Engineer: The target is a 4'-phosphopantetheinyl transferase superfamily protein from Ureaplasma.

Target sequence: MQLRHGIDLINLQRKELKNNILAKRVLTKNEYQFYLNHSNSSWVLGVIFSCKEAVMKAFYLQYLYDDIEIKITKGPWLVHIKNQPTNLILTTSFEDNLMIASVIGHL

Starting minibinder: DEELEVMIKVIIAPSALEALASAVRREMGRGEEDVYVKDGAVYVRLRSERDIKLFTRALARVLLSRAAAGEGSADDIVIEEVEEQ

Backbone model:
Amino acid sequence: MQLRHGIDLINLQRKELKNNILAKRVLTKNEYQFYLNHSNSSWVLGVIFSCKEAVMKAFYLQYLYDDIEIKITKGPWLVHIKNQPTNLILTTSFEDNLMIASVIGHL
Amino acid sequence: DEELEVMIKVIIAPSALEALASAVRREMGRGEEDVYVKDGAVYVRLRSERDIKLFTRALARVLLSRAAAGEGSADDIVIEEVEEQ
């Protein structure tokens, strides 16, 4: 079984991240509630968007945005796919306005 | 923590090879026997899920630093599981 990997780089200052239409397209219902209730909603959207892009790249774009849910926690952030937890290792790193999301593992 | 032994080959820009190897060694607490540059790639021996987590953290940092300096794209990284020789 081969390890899957996907990486995404995003600029968190992109003006599109202030766009509620993008948020509705990208976020699950649970993520959208978190986004609405967060003091920095653009950041939430950007972070989740980049994490989902990394997941989608890791699996040859076979999952839709709504298939993927990112659980932002104080510990390791978690990836759920089609409402099932996964053992995927999601790592994020930030510098200035830039963020890298890295996903590695198996399903 | 389950014990495993997997060797991965990381194909990355030549200018990043030693930076990645160094960052991975530091993050994982491993030496050159477990993390080395050979034939234009970085090889990493992974012995646990924790090793995978530490490796991905080191990789993300290297890529972020390079992107901030205008030196490349995350799109060109290839990671392969390989057989040990």

Analyst: All structures and binding outcomes here are predictions from modelled complexes, not measurements.

Engineer: The first trial makes binder mutations R57N, A74W and D75Y. R57, on helix 2, grazes target T91. In a loop, A74 packs against target I7 and D75 forms a salt bridge with target K57. Would these mutations hurt binding?

Analyst: Yes, they're predicted to hurt, so the starting design stays. No reliable pose emerges. Losing the salt bridge or crowding the loop with aromatic rings could be responsible, but the mutations can't be separated.

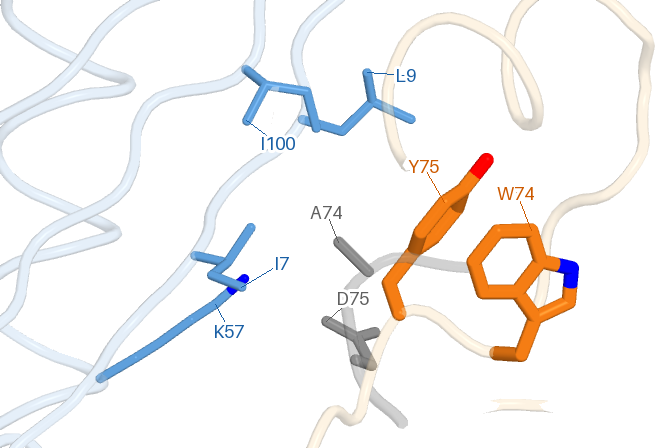
A74W and D75Y laid onto the earlier pose near target I7, L9, K57 and I100, with old side chains gray, new ones orange and target residues blue. Only one of the repeated predictions is pictured each time, with dashes for its possible hydrogen bonds; the text follows the consensus of the predictions, so the two can differ.

Engineer: Does A74M alone, at that contact with target I7, favour or disfavour binding?

Analyst: It does neither in the prediction and isn't kept. Methionine reaches target L9 as well as I7, but the D75 salt bridge goes, as does packing by binder T56 and I77. The gain and losses may cancel.

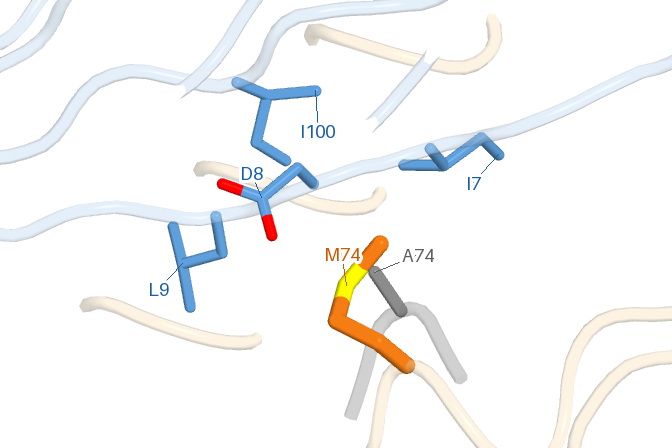
A74M with target I7, D8, L9 and I100.

Engineer: Binder K53, on helix 2, rests against target I89. Is K53T harmful or helpful?

Analyst: Neither; it's predicted to be roughly neutral and is left out. Threonine only brushes target I89 and T91, and binder I77 loses its packing on target I7. The lysine's contact seems to contribute little.

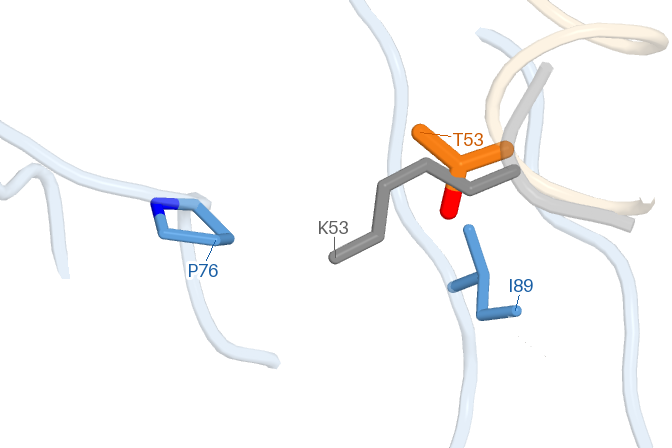
K53T with target P76 and I89.

Engineer: Binder T56, also on helix 2, packs against target T91 and I104. Would T56Q make binding worse or better?

Analyst: Better, by prediction, and this becomes the best design so far. Glutamine keeps those contacts, packs against target S102, and hydrogen bonds to the S102 side chain and the backbone of I89 and S102. Its longer reach and amide probably satisfy polar groups on these strands, outweighing binder A67's lost contact with target L9.

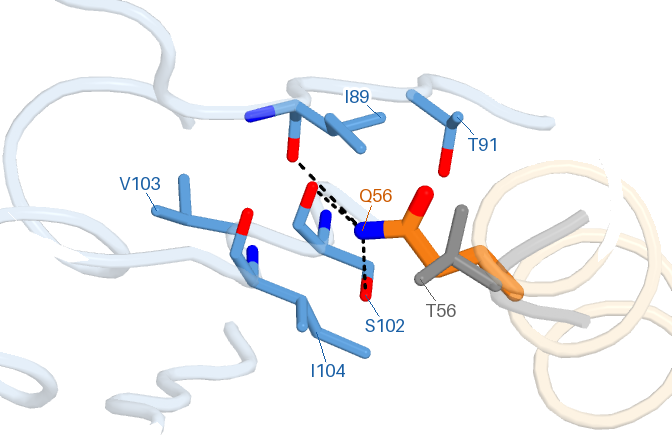
T56Q with target I89, T91, S102, V103 and I104.

Engineer: Next come K53A, L64Y and I79M. Binder K53 touches target I89, and L64, on helix 2, lies against target S93, E95, L98 and I100. I79, on strand 4, packs against target H5 and makes a backbone hydrogen bond with it. Would this set hurt?

Analyst: Yes, it's predicted to hurt badly and is dropped. The complex has no dependable pose. Tyrosine may be too bulky for the leucine's site, though this trial can't single it out.

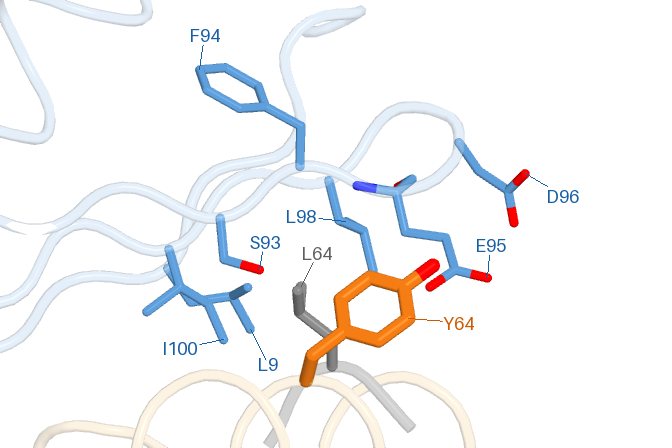
L64Y with target L9, S93, F94, E95, D96, L98 and I100.

Engineer: Consider I8L, A74Q and E81M. Binder I8, on strand 1, grazes target L3, A74 touches target I7, and E81, on strand 4, hydrogen bonds to the target's L3 backbone. Do they favour or disfavour binding?

Analyst: They strongly disfavour it in the model and aren't kept. The binder's placement is too uncertain to assign contacts. Methionine can't replace glutamate's side-chain hydrogen bonding, which is one possible cause.

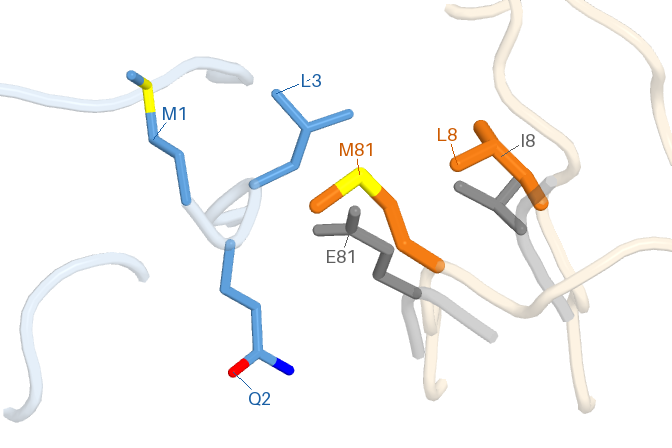
E81M and I8L with target M1, Q2 and L3.

Engineer: On helix 2, E49 touches target I89, Q56 hydrogen bonds to target I89 and S102, and A60 touches target I100. Are E49A, Q56N and A60V together harmful or helpful?

Analyst: Helpful, as predicted, giving a new best design so far. A49 nearly lets go of target I89. N56 hydrogen bonds to target T91 and S102, including the S102 backbone, while V60 packs against T91, S93, I100 and S102. Binder A67 regains target L9, and E81 picks up target Q2. Valine plausibly fills spare room beside a well-placed amide, but the credit belongs to the set.

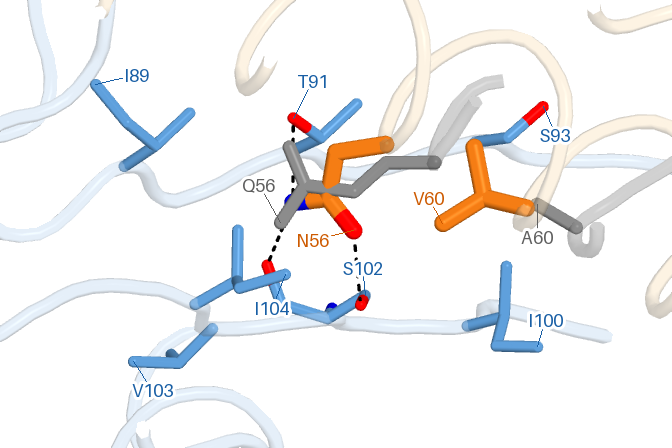
Q56N and A60V with target I89, T91, S93, I100, S102, V103 and I104.

Engineer: Would V60I, in that patch of target T91, S93, I100 and S102, make binding worse or better?

Analyst: Worse, the prediction says, so valine stays. Isoleucine keeps those contacts and adds target T92, while binder E81 loses target Q2. The extra carbon may overfill the space between helix and strands.

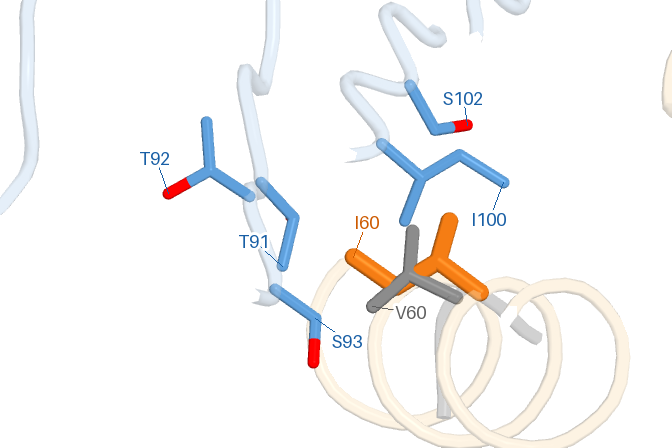
V60I with target T91, T92, S93, I100 and S102.

Engineer: Binder L63, on helix 2, leans on target I100. Would L63A hurt?

Analyst: Yes, it's predicted to hurt a great deal and isn't adopted. The binder takes a different pose, with alanine only skimming target L9 and L98. In this design, leucine's bulk may help seat the helix.

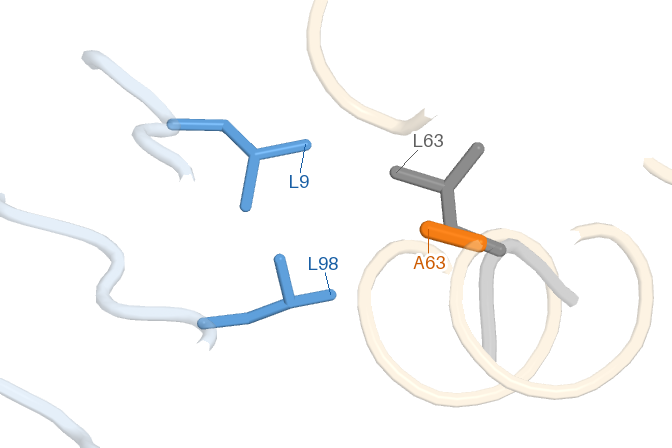
L63A with target L9 and L98, the old binder laid onto the new pose.

Engineer: Binder N56 hydrogen bonds to target T91 and S102 and packs against them and I104. Does N56H favour or disfavour binding?

Analyst: It strongly disfavours predicted binding, so asparagine stays. Histidine still bonds to both side chains and reaches target I89 and V103, but the S102 backbone bond goes. Binder V60 also loses target S102, and E81 loses Q2. A rigid ring probably fits less well than an amide, despite touching more.

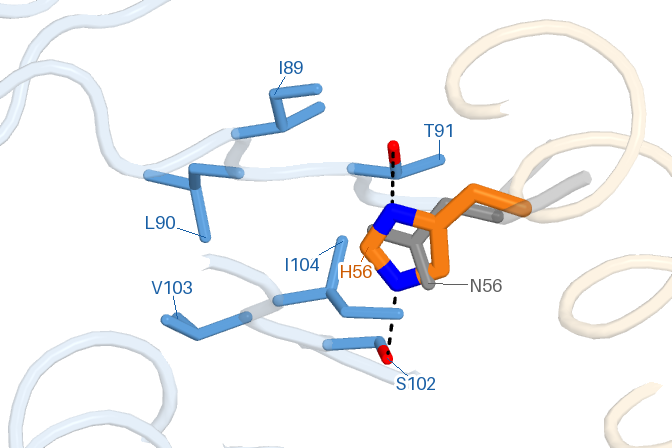
N56H with target I89, L90, T91, S102, V103 and I104.

Engineer: Binder I52, on helix 2, sits against target I89 and I104. Is I52L harmful or helpful?

Analyst: Helpful in the model, making this the best design so far. Leucine keeps both contacts and adds target L3. Binder L63 gains target I7 and E81 gains packing on L3, though N56 packs less against S102. Branching farther from the backbone likely suits this hydrophobic cluster.

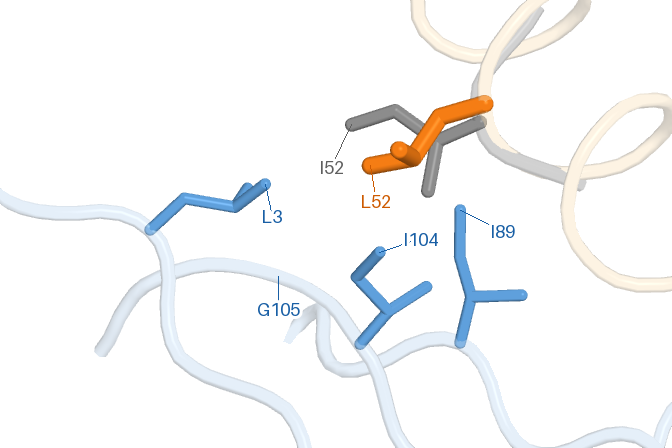
I52L with target L3, I89, I104 and G105.

Engineer: Binder V78, on strand 4, only grazes target H5. Would V78F make binding worse or better?

Analyst: Neither is predicted, so it isn't kept. Phenylalanine finds no lasting contact with the target. Binder N56 gains packing on target S102 and L59 on H5, while I79 loses its backbone bond to H5, perhaps an even trade.

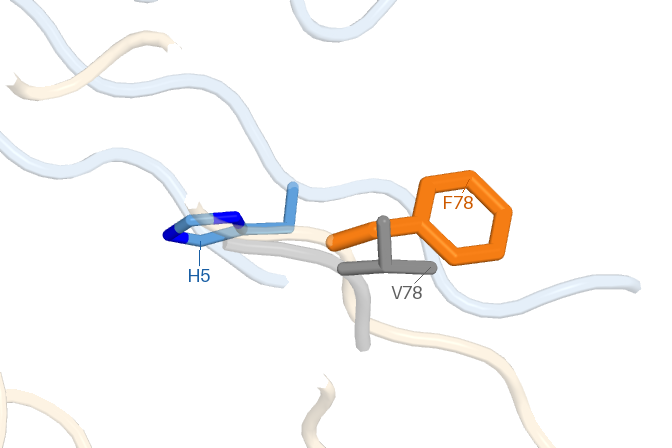
V78F with target H5.

Engineer: Would N56A hurt, given that the binder's asparagine bonds to target T91 and S102 and packs against T91 and I104?

Analyst: Yes, it's predicted to hurt, and N56 remains. Alanine touches only target T91 and has no side-chain hydrogen bonds. That supports the idea that the amide's bonding and reach both matter.

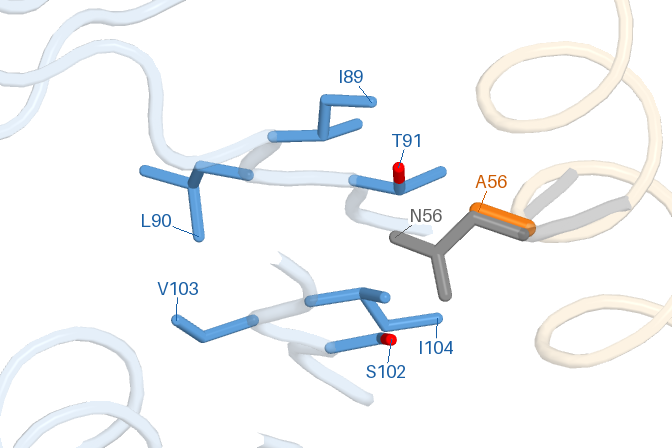
N56A with target I89, L90, T91, S102, V103 and I104.

Engineer: Binder I77, in a loop, lightly touches target H5 and I7. Does I77V favour or disfavour binding?

Analyst: It does neither in the prediction and is set aside. Valine packs against target I7, and binder N56 regains packing on S102. Either branched side chain seems adequate here.

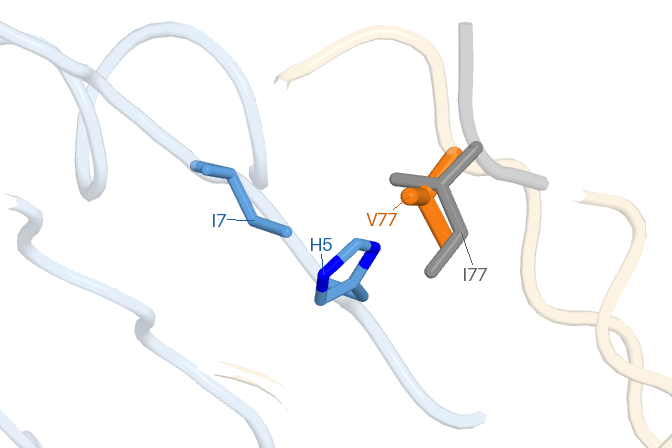
I77V with target H5 and I7.

Engineer: Binder V60 still nestles against target T91, S93, I100 and S102. Is V60L harmful or helpful?

Analyst: Harmful, severely so in the prediction, and valine stays. No trustworthy pose is found. Together with the isoleucine result, this suggests little room for anything larger than valine.

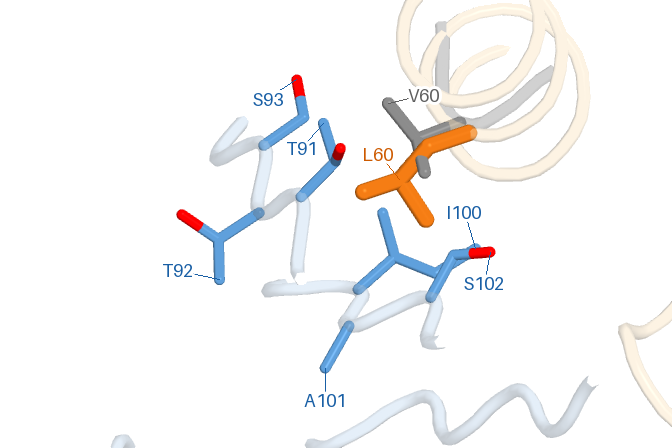
V60L laid onto the earlier pose, with target T91, T92, S93, I100, A101 and S102.

Engineer: With L52 in place, binder L63 packs against target I7 and I100. Would L63A now make binding worse or better?

Analyst: Better, according to the prediction, and it becomes the best design so far. Alanine only brushes those residues. Binder N56 gains packing on target S102, L59 on H5 and A74 on D8, while I79 loses its backbone bond to H5 and E81 its packing on L3. The smaller side chain may let the helix settle differently. Only I52L separates this from the earlier L63A trial, and the contacts don't fully explain the reversal.

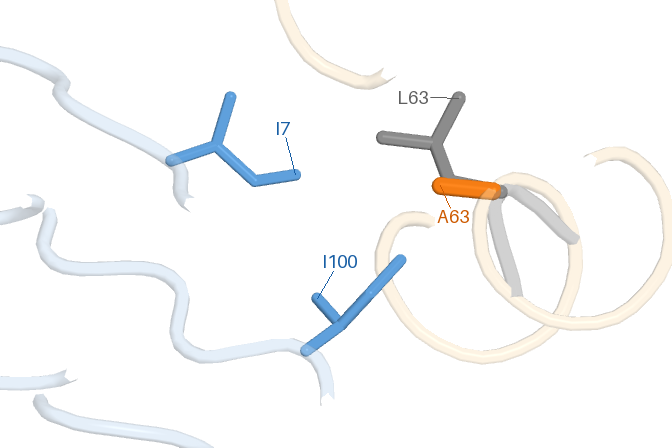
L63A with target I7 and I100.

Engineer: Take L4I, L52Q and F55V. Binder L4, in a loop, grazes target H106. On helix 2, L52 packs against target L3, I89 and I104, and F55 against I104. Would these hurt?

Analyst: Yes, they're predicted to hurt and aren't carried forward. I4 has no stable contact, Q52 keeps only target L3, and V55 scarcely reaches I104. Binder N56 also loses packing on target T91. Thinner hydrophobic cover over I89 and I104 is a likely cause, though no mutation is isolated.

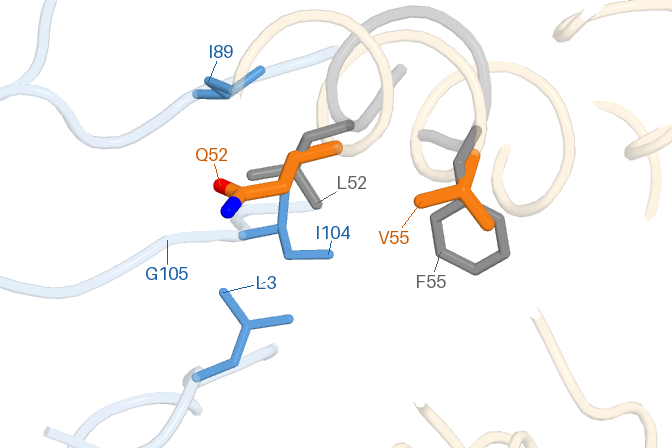
L52Q and F55V with target L3, I89, I104 and G105.

Engineer: Which design comes out best overall?

Analyst: The one carrying E49A, I52L, T56N, A60V and L63A. It's predicted to bind far better than the start, with a confidently modelled interface.

Final sequence: DEELEVMIKVIIAPSALEALASAVRREMGRGEEDVYVKDGAVYVRLRSARDLKLFNRALVRVALSRAAAGEGSADDIVIEEVEEQ

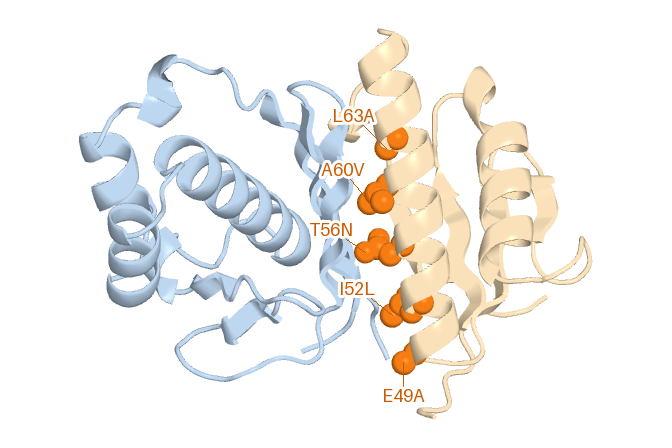
The final complex, with the target pale blue, the binder pale orange and side chains that differ from the start as orange spheres.

Engineer: What does this target want from a binder?

Analyst: The predictions favour a helix fitted closely against its strands. At binder position 52, they favour leucine for target L3, I89 and I104, with F55 also covering I104. Position 56 suits an amide, here asparagine bonding to target T91 and S102. Position 60 suits compact valine against target T91, S93, I100 and S102. Alanine at 63 is favoured only with L52 present.

The preferred design also keeps L64 against target S93, F94, E95, L98 and I100, and A67 against L9. Binder L59 and I79 meet target H5, A74 meets I7 and D8, D75 pairs with K57, and E81 bonds to the L3 backbone. Support for these is less direct, while the swaps tried at 53, 77 and 78 alone make little predicted difference.

The predictions argue against histidine or alanine at 56 and isoleucine or leucine at 60. Less certainly, they discourage polar or smaller residues at 52 and 55, and aromatic rings at 64, 74 and 75, all tried only in combinations.